# Mutating a helical minibinder against a Pseudomonas HEPN protein

The target was a HEPN domain-containing protein from Pseudomonas.

Target sequence: MSVSAEDFLSQSGTLCESADEIAFRSSISRGYYAAYHKAEIAAQDLQLPVIKRVDGGVHEQLIRRFEGVGPGLRKIARRLRDRKRLRAMADYQLSEEVSREEAQLNLLEVTRLMSDLDRIRCSSTTTAKS

Starting binder: DSAALENAMNRFESAVKGFIEYIEDRDAELAEEARELLREFRRFRRNRRSGNSREIVREFQRELSAIIQKALDQ

All structures and binding effects here were computed, and none has been checked by experiment.

## The acidic patch and the target's leucines

The first variant put R11E into the starting binder, which served as the template until something ranked better. R11, on binder helix 1, lay against target M89, formed salt bridges with E96 and E102, and hydrogen-bonded to the backbone of E97. The result was a large predicted loss. The glutamate sat near target E96 and E102, and binder N7 lost its hydrogen bond to E96. Reversing the charge probably turned attraction into repulsion.

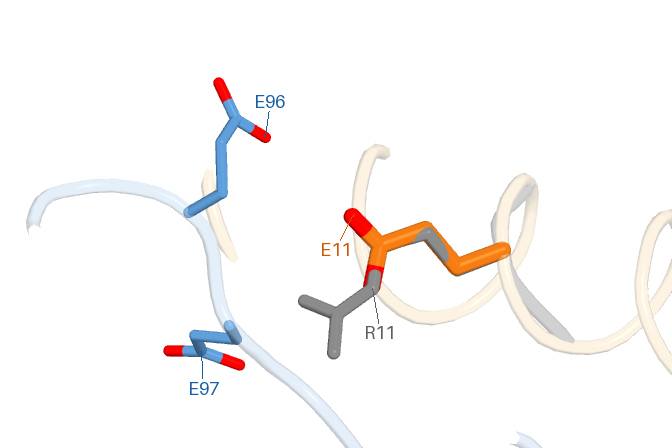
R11E near target E96 and E97, with the old side chain gray, the new one orange and target residues blue. Here and below, any dashes link polar atoms that lie close in one sampled model; a bond that most other predictions lack is treated as absent in the text.

Next came E21Y/S65N. E21, on helix 1, only grazed target R112, while S65, on helix 3, rested against target E101 and hydrogen-bonded to Q104. The calculation strongly disfavored the pair. It could not place the binder reliably, so there were no contacts to show which mutation was responsible.

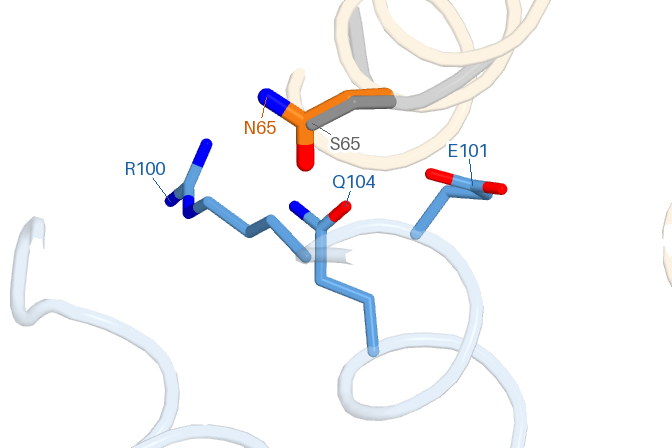
S65N, overlaid on the template's pose, with target R100, E101 and Q104.

Q69N/L72M changed the far end of helix 3, where Q69 hydrogen-bonded to target Q104 and L72 nestled against Q104, L107 and L108. This variant ranked worse than the template. N69 kept the hydrogen bond, whereas M72 touched Q104 and L108 but no longer L107. Branched leucine may have fitted that surface better than flexible methionine, although the two mutations were not separated.

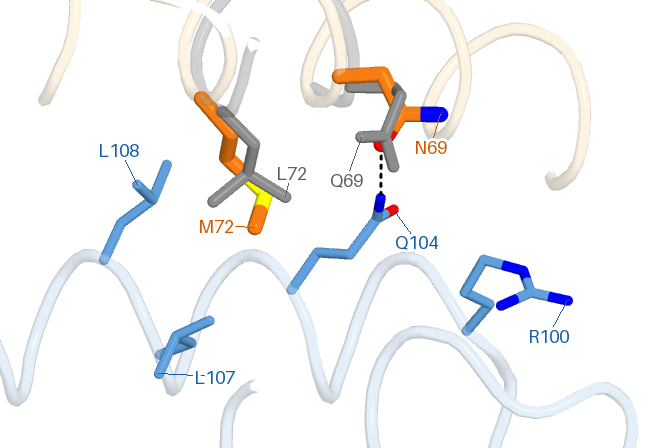
Q69N/L72M with target R100, Q104, L107 and L108.

## A binder loop and the rim of the interface

R49K exchanged one positive side chain for another in a binder loop that had no lasting contact with the target. It produced a predicted gain and became the template. K49 made no consistent contact either, so the interface offered no explanation for the improvement.

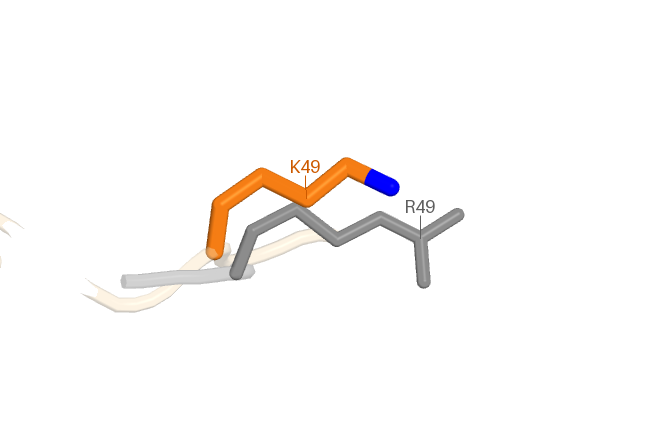
R49K in its binder loop, with no target residue near enough to draw.

G18D/R26L altered two peripheral positions. G18, on helix 1, brushed target L105 and E109, and R26, in the following loop, sat near the similarly charged target R112. The ranking was essentially unchanged, and neither mutation was kept. L26 made only glancing contact with R112, while D18 now lay close to E109. Relieving one charge repulsion and introducing another may have canceled out.

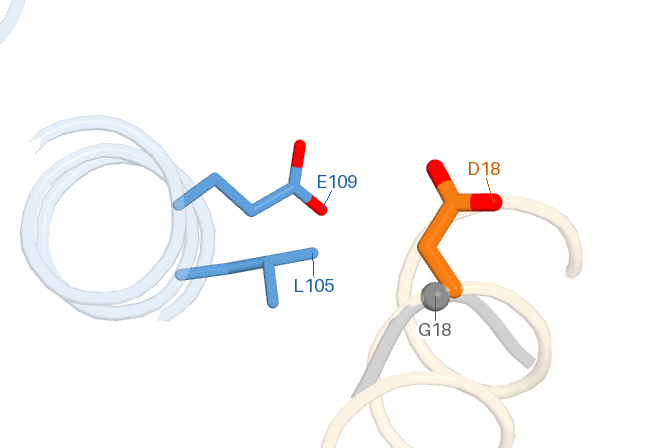
G18D with target L105 and E109.

## Back to the leucines and the acidic patch

L72S put a small polar residue in place of the leucine that covered target Q104, L107 and L108. It was expected to hurt binding badly. S72 scarcely reached L108, and binder I68 also lost its packing against that residue. This single mutation pointed to a need for nonpolar bulk at position 72, probably to shield the target's leucines from water.

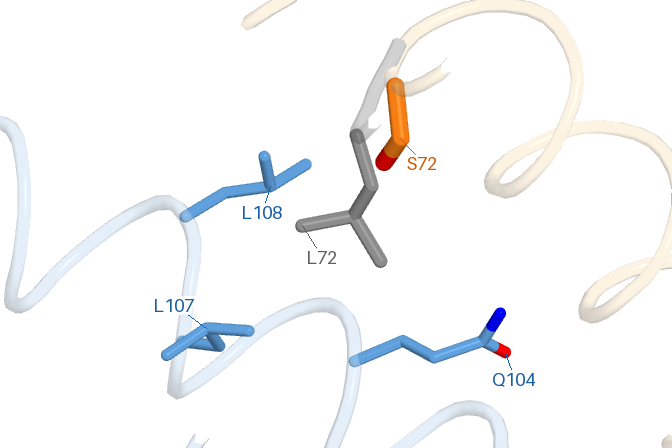
L72S with target Q104, L107 and L108.

R11Y replaced the arginine that paired with target E96 and E102 and bonded to the E97 backbone. The variant ranked far worse, and no dependable bound arrangement emerged. Tyrosine added no negative charge, so repulsion alone could not account for both results at position 11. The likelier reading was that the arginine's charge, reach and hydrogen bonds were themselves important.

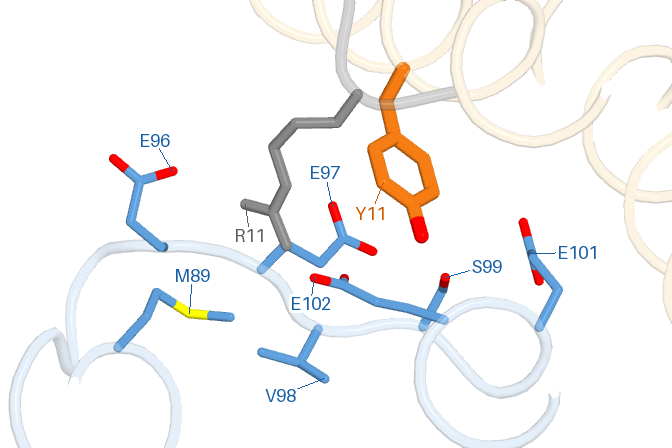
R11Y with the surrounding target residues, including M89, E96, E97 and E102.

## The surface around target L108 and R112

F19M/Y22V removed two aromatic rings from helix 1. F19 had leaned on target L105 and L108, and Y22 on L108 and R112. The calculation had no clear preference, so the template stayed. M19 retained both leucine contacts, and V22 touched L108 and E109. On helix 3, binder I68 traded target L108 for L105, A71 picked up L108, and R54 and R58 lost their salt bridges to target E97. Other nonpolar side chains apparently could stand in for the rings, with some repacking.

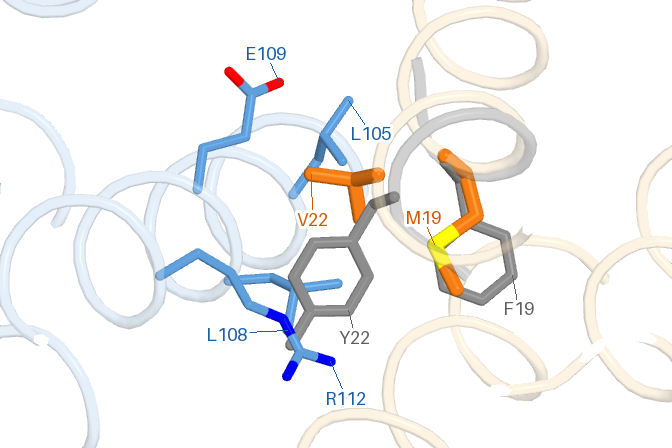
F19M/Y22V with target L105, L108, E109 and R112.

In Y22E/Q61Y, the tyrosine against target L108 and R112 became acidic, and the helix 3 glutamine against target E101 became aromatic. A predicted loss followed. E22 contacted L108, E109 and R112 but brought its charge close to E109, while Y61 lay on target S99 and E101.

Contacts elsewhere also moved. Binder R11 switched a salt bridge from target E96 to E97, binder N7 and R54 lost their bonds to those glutamates, and binder R26 approached the positive target R79. Repulsion from E109 was a plausible contributor, but Q61Y could not be ruled out.

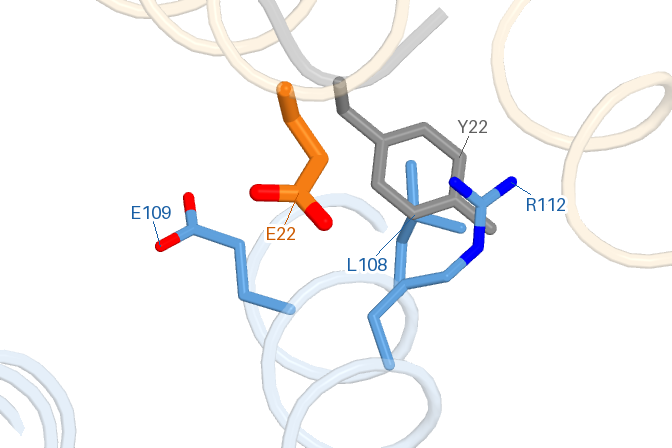
Y22E with target L108, E109 and R112.

N7R/Y22F changed both ends of helix 1's contact surface. N7 had hydrogen-bonded to target E96, and Y22 still rested on L108 and R112. The calculation favored this variant, and both mutations joined R49K in the template. R7 formed a salt bridge with E96. F22 contacted L108, E109 and R112, with a backbone hydrogen bond to R112, and binder R26 now packed against R112 too. An added positive charge likely suited the acidic loop, and a less polar ring may have settled better beside L108, but neither mutation was tested alone.

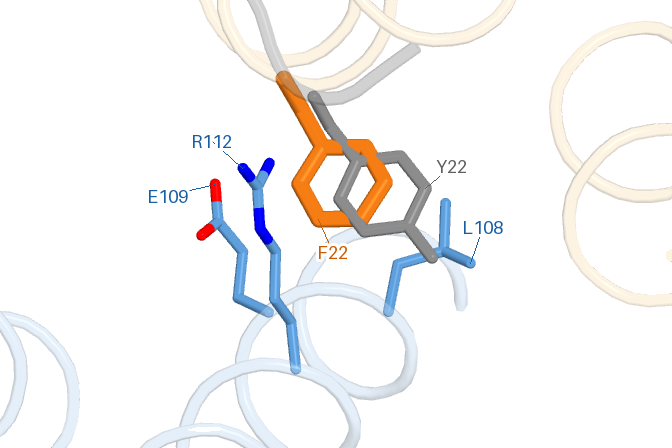
Y22F with target L108, E109 and R112.

## The middle of the site, from target E101 to L105

Q61N/S65Q shortened one helix 3 side chain and lengthened another. Q61 and S65 both touched target E101, and S65 also made side-chain and backbone hydrogen bonds with Q104. The predicted loss was large. The binder's placement was too uncertain to reveal a cause or to implicate one mutation over the other.

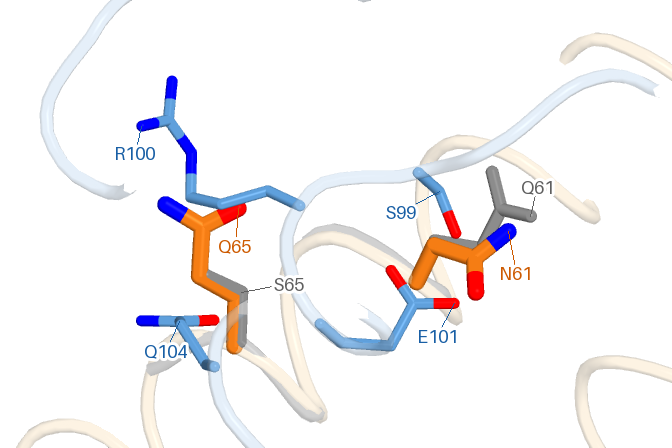
Q61N/S65Q, overlaid on the template's pose, with target S99, R100, E101 and Q104.

A15T/E36A involved a helix 1 alanine that just reached target L105 and a helix 2 glutamate with no persistent target contact. The pair was expected to help and was carried forward as the new template. T15 fitted against target E101, E102 and L105, although binder R11 gave up its salt bridge to E96. Threonine's extra bulk may have filled space that alanine left open. E36A also made the binder less negative, which could have mattered beside an acidic site, so the credit remained shared.

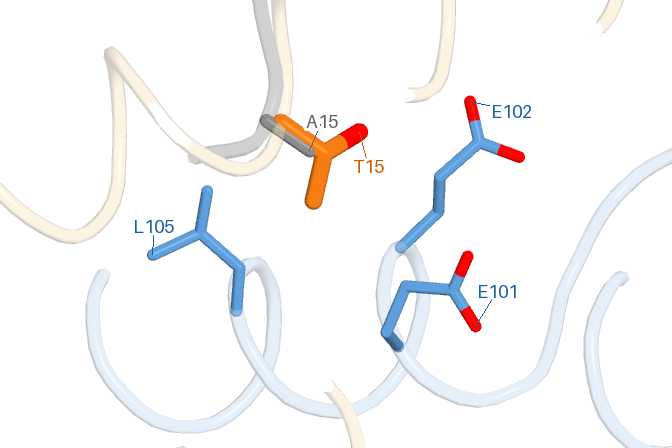
A15T with target E101, E102 and L105.

Q61G removed the side chain that lay against target E101. The variant ranked about level with the template and was not adopted. G61 hardly contacted E101, while binder R11 and R58 regained salt bridges to target E96 and E97, respectively, and R7 lost its packing on E96. Either the glutamine contributed little or the restored charge pairs made up for it. Shortening position 61 thus seemed insufficient to explain the Q61N/S65Q result.

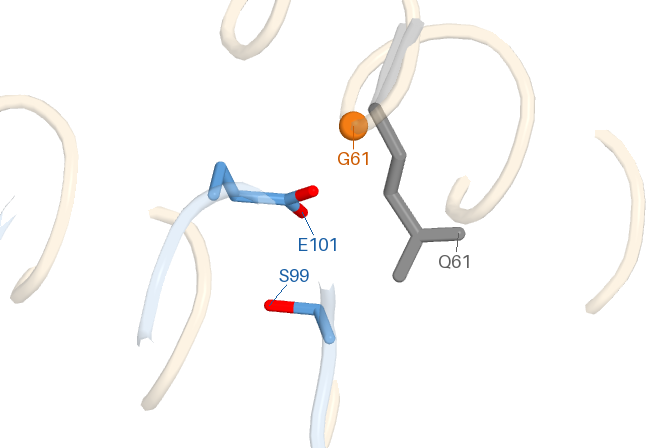
Q61G with target S99 and E101.

F19N/I68V trimmed a residue on each contacting helix. F19 had covered target L105 and L108, and I68 had met E101 and Q104. No clear gain or loss was predicted, and the template was retained.

The binder did shift, however. N19 only skimmed target E109 and R112, V68 moved onto L108, and T15 lost its packing against E101, E102 and L105. Binder D1 and A4 picked up contacts with target E97, and R11 again paired with E96. Closer engagement of the acidic loop may have offset the lost packing, so the tie did not show that asparagine could do phenylalanine's job.

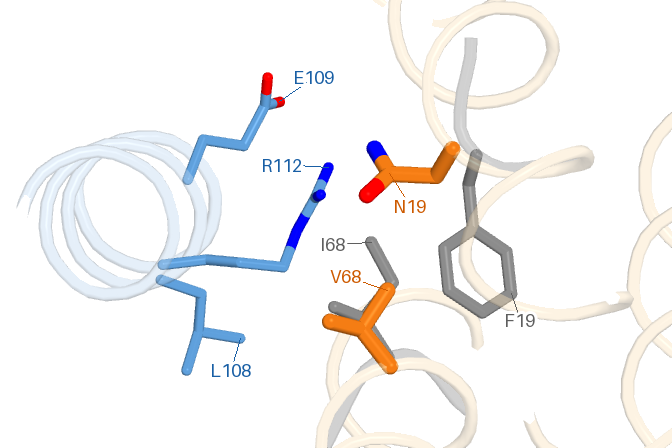
F19N/I68V with target L108, E109 and R112.

S65Q/I68M revisited the serine bonded to target Q104, together with the isoleucine lying on E101 and Q104. This pair was neither favored nor disfavored, and it was set aside. Q65 packed along target R100, E101 and Q104, hydrogen-bonded to the first two and kept the backbone bond to Q104. M68 added target L105, and binder Q61 gained a hydrogen bond to E101.

In exchange, binder R11, F19 and Q69 lost their respective interactions with target M89, L105 and Q104, possibly balancing the gains. Glutamine at position 65 was evidently tolerable here, suggesting that its earlier result depended on the accompanying mutation or the template.

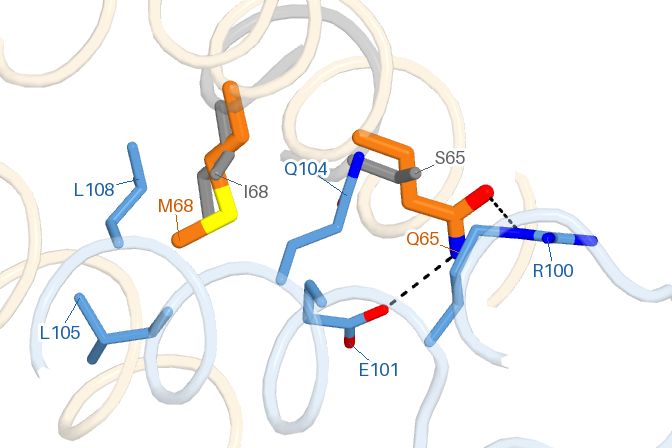
S65Q/I68M with target R100, E101, Q104, L105 and L108.

R54H/S65A replaced the helix 3 arginine that formed a salt bridge with target E97 and the serine that hydrogen-bonded to Q104. Predicted binding stayed about the same, as did the template. H54 had no regular target partner, while A65 touched target R100 and preserved the backbone bond to Q104. Neither that salt bridge nor the serine hydroxyl appeared essential.

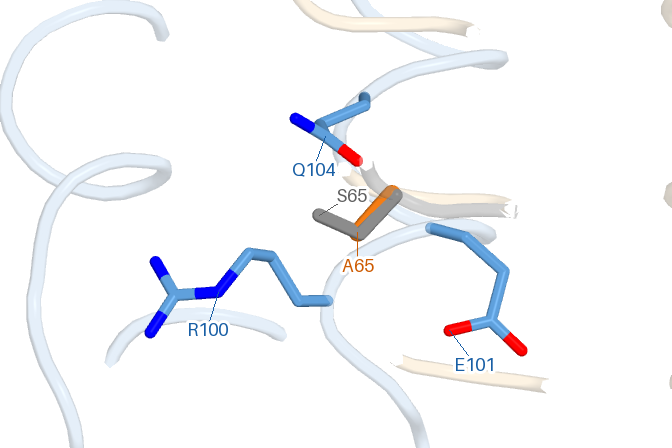
S65A with target R100, E101 and Q104.

## The interface as a whole

The best design was the template carrying N7R/A15T/Y22F/E36A/R49K. It ranked far better than the starting binder, and its interface was modeled with confidence.

Final binder: DSAALERAMNRFESTVKGFIEFIEDRDAELAEEARALLREFRRFRRNRKSGNSREIVREFQRELSAIIQKALDQ

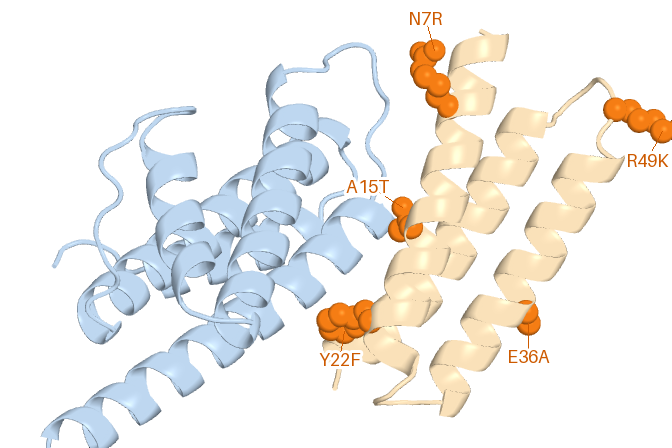
The final complex, with the target pale blue, the binder pale orange and side chains that differ from the start shown as orange spheres.

The predictions favored a binder that met the target's acidic patch with positive charge and covered its leucines with nonpolar side chains. The clearest evidence was for arginine at binder position 11, facing target E102 and the E96–E97 loop, and leucine at 72, over target Q104, L107 and L108. Arginine at 7 beside target E96, threonine at 15 against L105 and phenylalanine at 22 beside L108 and R112 belonged to favored variants, though each arrived with a second mutation. A nonpolar residue at 19 maintained contact with target L105 and L108.

Binder positions 54, 61, 65 and 68 accepted some substitutions without predicted benefit, but 61 and 65 called for care, since certain double mutants involving them left no reliable pose. The changes to avoid, by these calculations, were an acidic or aromatic replacement for R11, a small polar residue at 72 and, less certainly, a negative charge at 22 next to target E109.